# Nanobody design against the DUF11 domain-containing protein of Lentzea atacamensis

Target sequence: MTALPGQKVKFSTTVTNTGDTPLFDLRARTTTDGCNTTQGRLAPGATATADCATQAGDESGMPTSTVTATDKLGKKVETSTSVQVKVINPQLTITALWPKDRVEDGELVTITVTVGNPSAQPISDVEVAGEPAACRRTLPVLQPRERLTCTCRAAAPVNSRLTVSGAGAGNVISESAVVRIDHHTTAAETRFHRFAV

Starting nanobody, numbered sequentially like the target: QVQLVESGGGLVQAGGSLRLSCAASGFTFPPVSMRWYRQAPGKEREWVAAINLIGDETYYADSVKGRFTISRDNAKNTVYLQMNSLKPEDTAVYYCNVYMYRSPYRSEEYWGQGTQVTVSA

Predicted complex (target, then binder):
Amino acid sequence: MTALPGQKVKFSTTVTNTGDTPLFDLRARTTTDGCNTTQGRLAPGATATADCATQAGDESGMPTSTVTATDKLGKKVETSTSVQVKVINPQLTITALWPKDRVEDGELVTITVTVGNPSAQPISDVEVAGEPAACRRTLPVLQPRERLTCTCRAAAPVNSRLTVSGAGAGNVISESAVVRIDHHTTAAETRFHRFAV
Amino acid sequence: QVQLVESGGGLVQAGGSLRLSCAASGFTFPPVSMRWYRQAPGKEREWVAAINLIGDETYYADSVKGRFTISRDNAKNTVYLQMNSLKPEDTAVYYCNVYMYRSPYRSEEYWGQGTQVTVSA
């Protein structure tokens, strides 16, 4: 089963009395929580169900359910099973970069926009929205760990926000980048030495 | 017209290797993302690998990481999938997928017709 970090996960455990005598005081619990079951008796060949809950951690795991019972002589018997809980954490990233050279009012500036999926799951219905409008894009999917880069042009000045959104694991997720292009002092260019041949 | 032509599929025994090619044509600039998918009989199409425009970033599904290598030749607009240590579970039709911007505001996705890879035990 699949969960977000910290999500309460519910599951059912079954236990069968494979012996030839009745069992009493049937109880079930997980490693972190109890289970909602109490049965006074479990006849030979009968099956009981225990409904349990546990809280997902930050990582995938195998929480254990333990069922105990007592035979007619008061001797305790016990069995365990594990449930696989896969933890997923869908995420998106967006960055915007532009040259820091001096620009005139109304001058077109090329903006490089990178969107990424740092998660292990695909993110579908990906959209870059906001301003500048020339930077708006749609993508059917960003695959696990994938990054895509595009360029767009906008007239200075720009003081705006781009937002990437998408769907992952049944949730809508989003992230933003600020675009601020105004008059800048031109950065000094560094001239590299000629390479030796 | 945009066209994608896959080649290099075939029958190979387990542990063997194949190299798939996908030649892309009919556009005025290179695709920004080129990807491989596969579809086994009775299963949904699954993503296998992706490569960015420059070819310096590659991405793989966990099931193929370490065995498959994606690369591209932008002069030929061709993407390759080198498949090593093949397993019977790699048996599928492999599809090339390209993603590009037709204009600054519009994106398009294209698919090839697929090439069959069969890995015998």

All structures and outcomes here are computed predictions, not laboratory measurements.

## CDR2 and the surrounding loops

Trial 1. Following Tyr59→Asp + Tyr105→Glu + Glu109→Asp, the complex shows severely impaired predicted binding. In the baseline, so far the starting design, Tyr59 lies against target Arg145 and Glu146 and hydrogen-bonds to the Arg147 backbone. Binder Tyr105 rests on target Ala133 and Ala134, while Glu109 only grazes target Pro140. The variant has no reliable placement, plausibly because acids replace the rings' packing surface poorly.

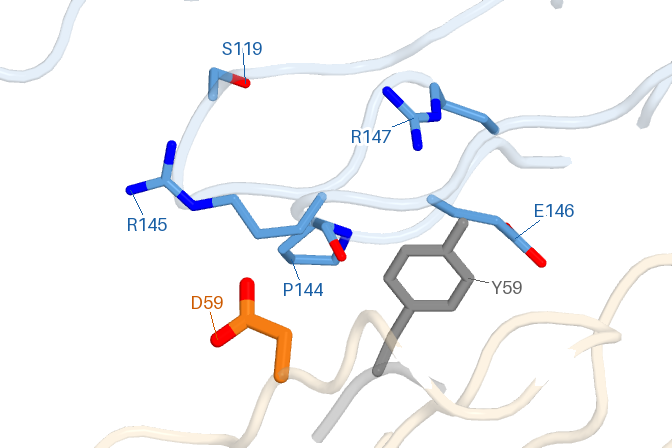
Tyr59→Asp beside target Arg145, Glu146 and Arg147, with the old side chain gray, the new one orange and the target's residues blue. The close-ups each come from a single predicted structure, whose polar contacts are dashed; the text counts only contacts that most of the models share.

Trial 2. The Ala50→Ser + Glu57→Arg + Tyr105→Asp variant is predicted to reduce affinity sharply, and its pose is uncertain. Binder Ala50 hardly reaches target Glu146, but Glu57 forms a salt bridge with target Arg147. Arginine would bring like charges together there, while aspartate removes the ring at binder position 105.

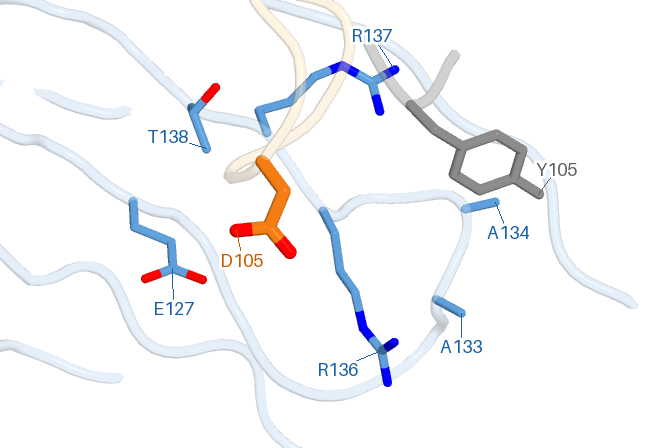
Tyr105→Asp overlaid on the baseline pose, near target Ala133, Ala134 and Arg136.

Trial 3. Modelled binding with Ser33→Ala + Tyr59→Gly + Tyr99→Pro worsens greatly, leaving no dependable pose. Binder Ser33 hydrogen-bonds to target Glu146, and Tyr99 bonds to the target's Thr138 backbone while covering Leu139, Pro140 and Leu148. Side chains are stripped back in all three CDRs, so the loss cannot be assigned to any one.

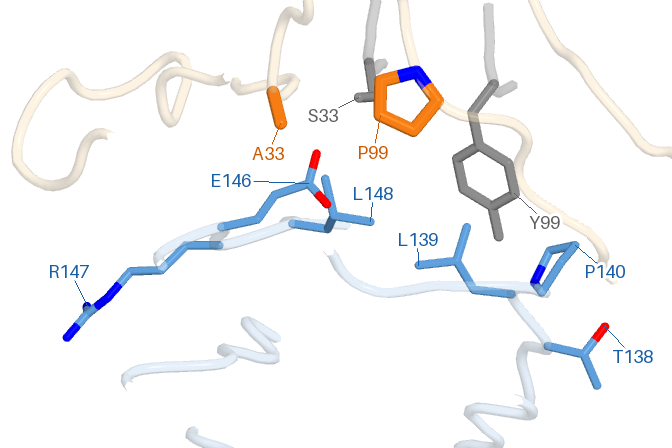
Tyr99→Pro + Ser33→Ala with target Leu139, Pro140, Glu146 and Leu148.

## The CDR3 tip and the CDR2 flank

Trial 4. For Pro104→Glu + Tyr105→Trp, the prediction is much weaker binding, with no settled arrangement. Binder Pro104 hydrogen-bonds to target Arg137 through its backbone, which glutamate could also do. A change in loop shape or a poor fit of the larger indole may be responsible.

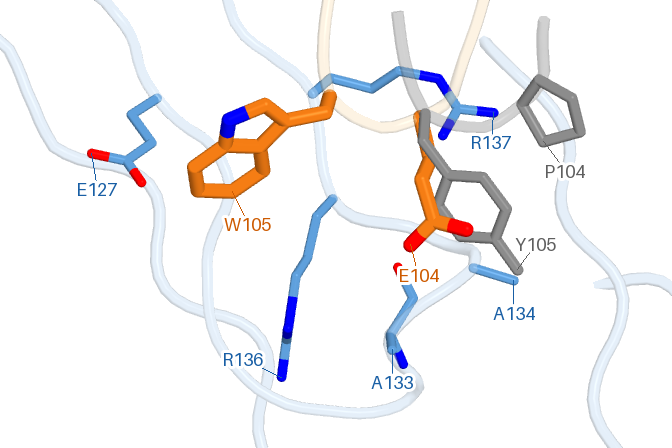
Tyr105→Trp + Pro104→Glu near target Ala133, Ala134 and Arg137.

Trial 5. After Ala50→Val + Tyr59→Lys + Tyr101→Phe, predicted binding is heavily impaired and the pose unresolved. Binder Tyr101 packs against target Arg137 and Cys150, and phenylalanine preserves that ring. The likelier causes are valine crowding target Glu146, or lysine replacing a flat ring with a positive charge near target Arg145 and Arg147.

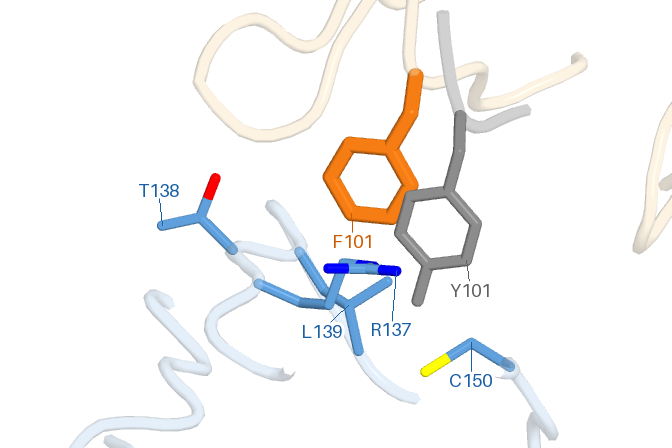
Tyr101→Phe overlaid on the baseline pose, beside target Arg137, Leu139 and Cys150.

Trial 6. Arg35→His + Tyr59→Leu + Pro104→Tyr is a strongly affinity-reducing change in the model, which cannot place the binder with confidence. Binder Arg35 forms a salt bridge with target Glu146 and a hydrogen bond to the Val141 backbone. Histidine, shorter and mostly neutral, is unlikely to span them, and Leu59 has no polar group to bond with the target's Arg147 backbone.

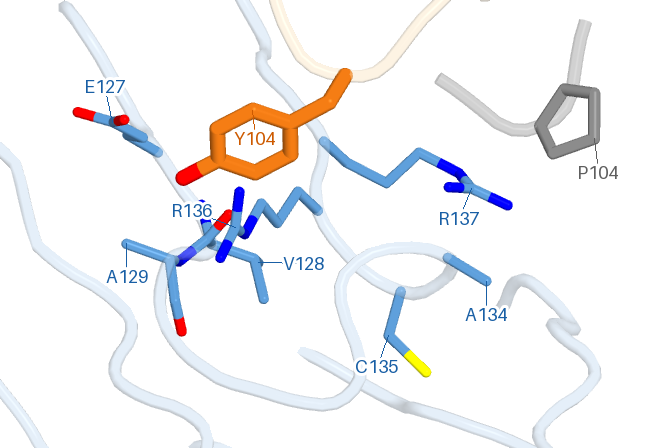
Pro104→Tyr overlaid on the baseline pose, near target Ala134, Arg136 and Arg137.

Trial 7. Expected binding with Ser33→Tyr + Tyr59→Leu + Tyr105→Trp falls steeply, and no clear pose emerges. A bulky ring replaces the small serine that bonds to target Glu146. The other two substitutions have each appeared in an unfavorable combination already, so crowding at binder position 33 is only one candidate.

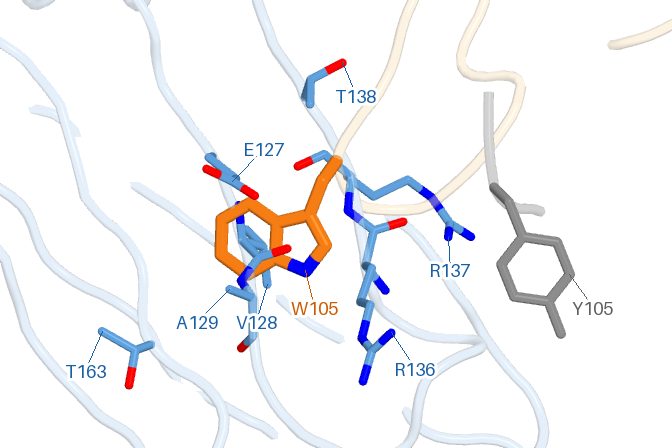
Tyr105→Trp overlaid on the baseline pose, near target Glu127, Arg136 and Thr138.

Trial 8. With Tyr59→Arg + Pro104→Tyr + Tyr105→Trp, the predicted result is a large loss of binding. The placement is again doubtful. Binder Arg59 would approach the target's Arg145 and Arg147, and the enlarged CDR3 tip may not fit between target Ala134 and Arg137.

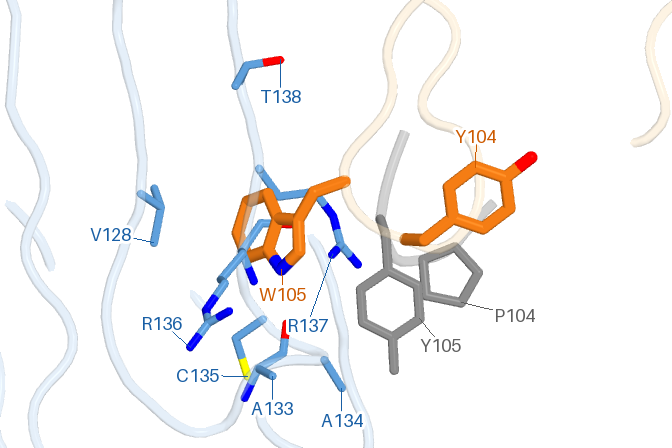
Tyr105→Trp + Pro104→Tyr overlaid on the baseline pose, near target Ala133, Ala134 and Arg137.

Trial 9. Following Tyr59→His + Glu109→Ile, the complex shows far weaker modelled binding and no trustworthy pose. Histidine keeps a ring but may fall short of the target's Arg147 backbone. Because binder Glu109 makes so little contact, suspicion falls on losing Tyr59, although an effect on CDR3 shape remains possible.

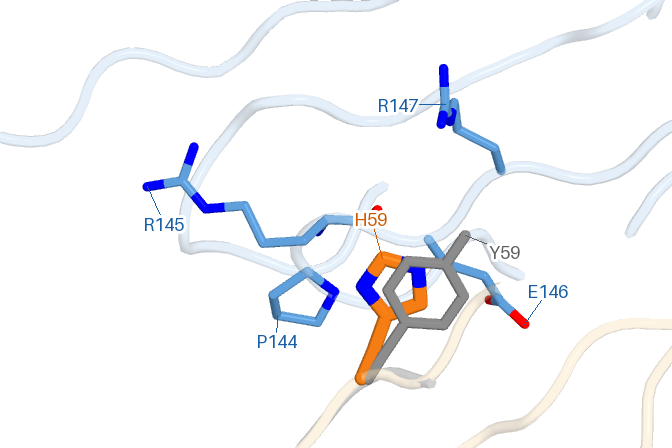
Tyr59→His overlaid on the baseline pose, beside target Arg145, Glu146 and Arg147.

## CDR3 and CDR1 around target Leu139

Trial 10. The Tyr101→Ala + Ser107→His + Glu109→Val variant is predicted to lower affinity drastically, with its position undetermined. Alanine removes the ring that lies on target Arg137 and Cys150. Binder Ser107 hydrogen-bonds to target Thr138, including its backbone, and histidine may be too large for such a close approach.

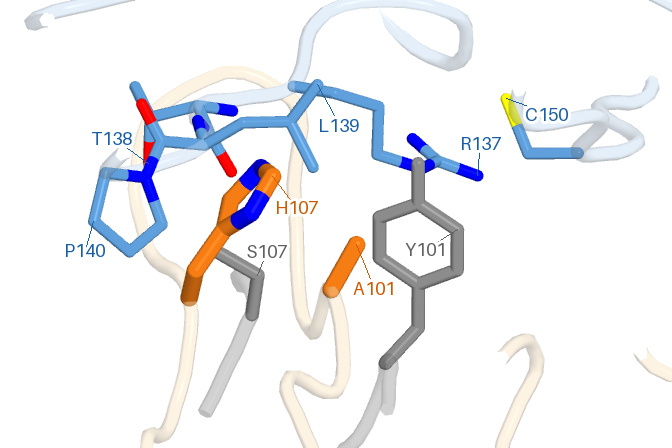
Ser107→His + Tyr101→Ala overlaid on the baseline pose, with target Arg137, Thr138 and Cys150.

Trial 11. Predicted binding with Tyr99→Phe + Tyr101→Phe + Pro104→Ser improves, and this variant becomes the baseline. Phe99 stays on target Leu139 and Leu148 but gives up Pro140 and the bond to the Thr138 backbone. Phe101 keeps target Arg137 and Cys150 and adds Leu139, while Ser104 lacks proline's bond to Arg137.

The gain comes despite lost hydrogen bonds, suggesting that this leucine-rich patch prefers nonpolar side chains, though no substitution is isolated. It also makes Phe101 an unlikely cause of the loss in trial 5.

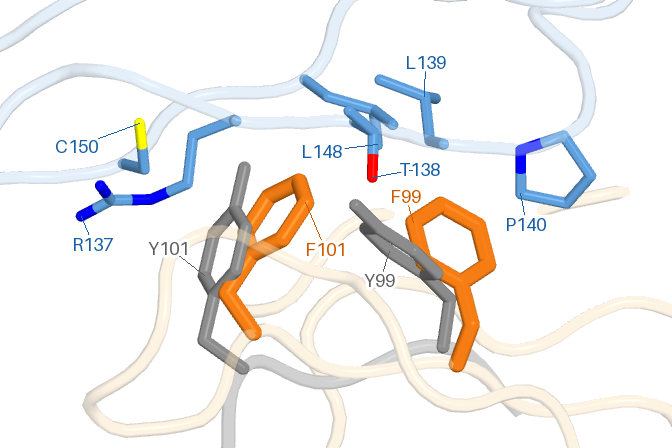
Tyr101→Phe + Tyr99→Phe against target Arg137, Leu139, Leu148 and Cys150.

Trial 12. For Arg35→Leu + Ser107→Thr, the model predicts greatly reduced binding and finds no convincing pose. Leucine can reproduce neither arginine's salt bridge to target Glu146 nor its bond to the Val141 backbone. Threonine keeps a hydroxyl, but its added methyl could crowd target Thr138.

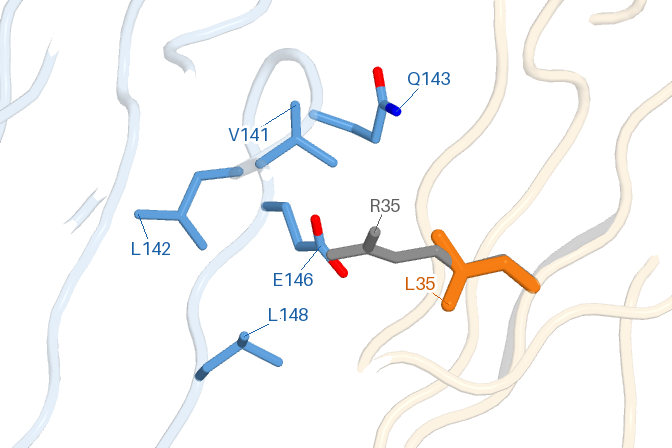
Arg35→Leu overlaid on the baseline pose, near target Val141, Gln143 and Glu146.

Trial 13. After Phe99→Pro + Phe101→Trp + Arg106→Gly, predicted binding is impaired. Pro99 retains only target Leu148, and binder position 106 has no lasting contact either way. Trp101 keeps the phenylalanine's partners, extends to target Val115, Val126, Val128, Thr138 and Leu148, and bonds to the Leu148 backbone.

Elsewhere, binder Arg35 gains packing on target Gln143 and Glu146, and Arg102 pairs backbones with target Thr138. However, binder Tyr59 and Ser107 lose their bonds to the target's Arg147 and Thr138 backbones, and Tyr105 leaves target Arg136. The broader contact at position 101 may come at the cost of shifting the rest of the binder.

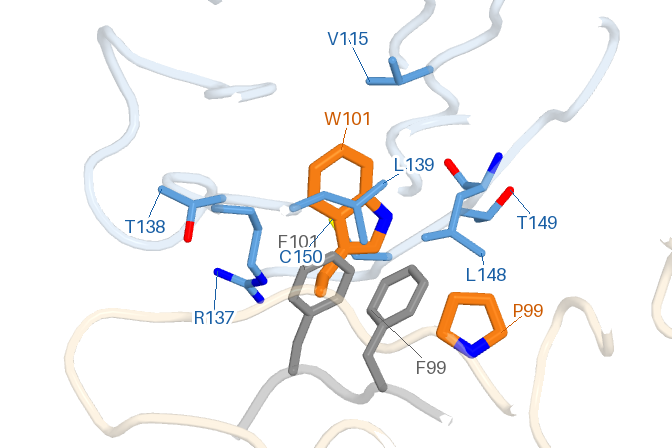
Phe101→Trp + Phe99→Pro among target Val115, Leu139, Leu148 and Cys150.

Trial 14. Ala50→Lys + Phe101→Gln + Ser107→Val markedly reduces computed affinity and leaves the pose in doubt. Polar glutamine replaces the ring on target Leu139 and Cys150, and valine puts a branched side chain beside Thr138. Lysine could in principle pair with target Glu146, but may lack room.

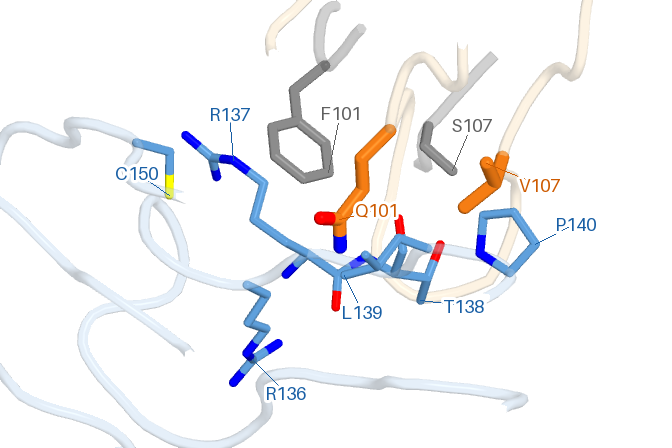
Phe101→Gln + Ser107→Val overlaid on the baseline pose, with target Arg137, Thr138, Leu139 and Cys150.

Trial 15. Modelled binding with Phe99→Leu + Ser107→Ala improves, and both substitutions join the baseline. Leu99 trades target Leu139 and Leu148 for Pro140, against which binder Glu109 now packs too. Ala107 replaces serine's hydrogen bond with a backbone-to-backbone bond to target Thr138 and rests on Leu139. Smaller side chains may let CDR3 settle closer to this strand, which would fit the losses seen with histidine, threonine and valine at position 107.

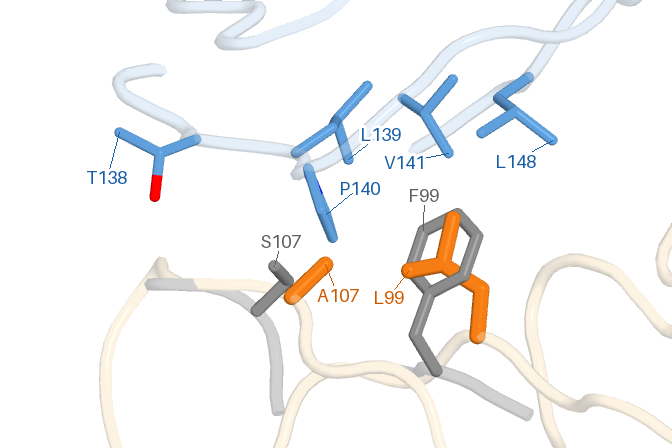
Phe99→Leu + Ser107→Ala beside target Thr138, Leu139 and Pro140.

## CDR2 and CDR3 around target Pro140 to Thr149

Trial 16. The prediction for Glu57→Asn + Leu99→Trp + Glu109→Met is a major drop in binding, without a credible pose. Asparagine removes the charge that pairs with target Arg147. The other substitutions alter the side chains resting on target Pro140, where tryptophan may be too bulky.

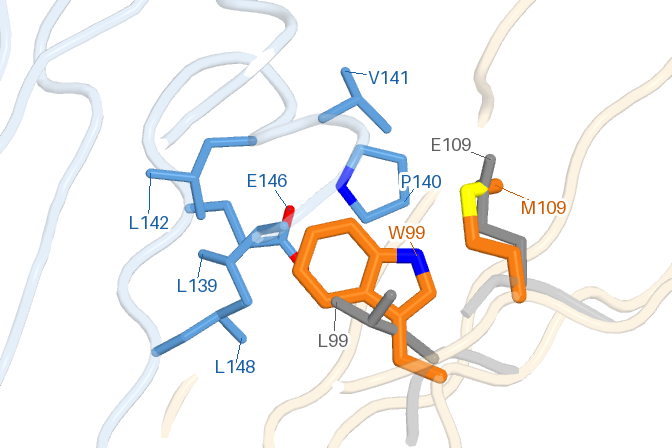
Leu99→Trp + Glu109→Met overlaid on the baseline pose, near target Leu139, Pro140 and Leu148.

Trial 17. Following Gly55→Glu + Met100→Ala + Arg102→Thr, the complex shows improved predicted binding, and all three are kept. Glu55 hydrogen-bonds to target Thr149, where glycine made no stable contact. Binder positions 100 and 102 have no persistent target contact before or after, so any contribution is probably indirect. Binder Asn52 also gains a bond to the target's Arg147 backbone, Ser104 bonds through its backbone to target Arg137, and Tyr105 packs on target Thr138.

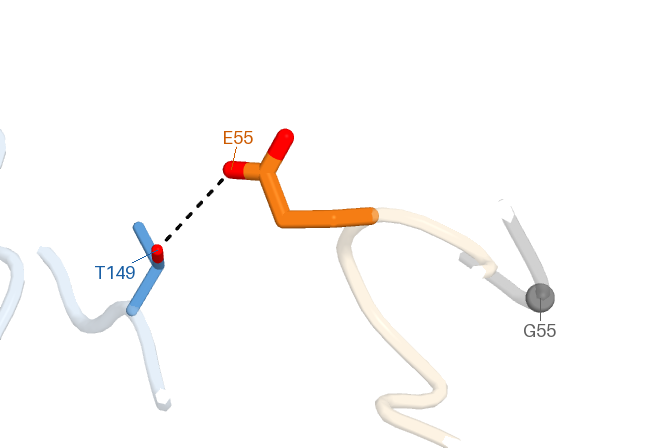
Gly55→Glu beside target Thr149, with the previous binder overlaid on the new pose.

## The whole interface

The best design comes from trial 17 and carries Gly55→Glu + Tyr99→Leu + Met100→Ala + Tyr101→Phe + Arg102→Thr + Pro104→Ser + Ser107→Ala. Its predicted binding is far better than the start's, though the modelled interface is only moderately certain.

Final sequence: QVQLVESGGGLVQAGGSLRLSCAASGFTFPPVSMRWYRQAPGKEREWVAAINLIEDETYYADSVKGRFTISRDNAKNTVYLQMNSLKPEDTAVYYCNVLAFTSSYRAEEYWGQGTQVTVSA

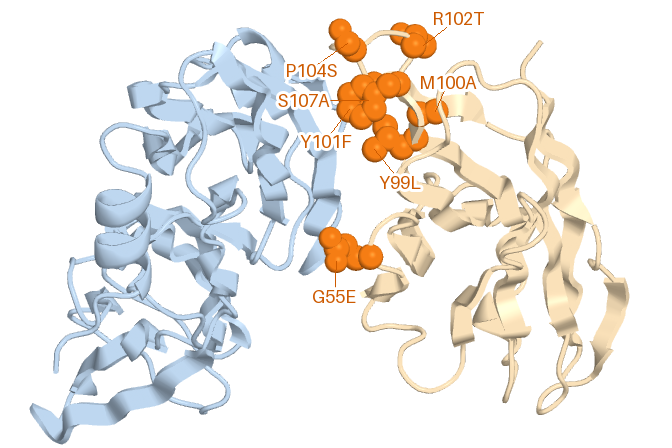
The final complex, with the target pale blue, the binder pale orange and side chains that differ from the start as orange spheres.

Along target Val141 to Thr149, the predictions favor polar and charged partners. Binder Ser33 and Arg35 hold Glu146, Glu57 pairs with Arg147, and Glu55 reaches Thr149. Binder Tyr59 and Asn52 bond to the Arg147 backbone, while framework Tyr37 and Trp47 meet target Gln143 and Pro144.

Along target Arg137 to Pro140, they favor nonpolar packing and backbone hydrogen bonds: a phenyl ring at binder position 101, a medium-sized hydrophobic residue at 99 and a very small one at 107. Binder Tyr105 ends up lying along target Arg136 to Thr138, bonding to Glu127 and the Thr138 backbone.

The predictions disfavor replacing binder Ser33, Arg35, Glu57, Tyr59 or Tyr105, enlarging Ala50 or position 107, and placing proline or tryptophan at 99. Every such change was tested alongside others, so these cautions are inferences from combinations.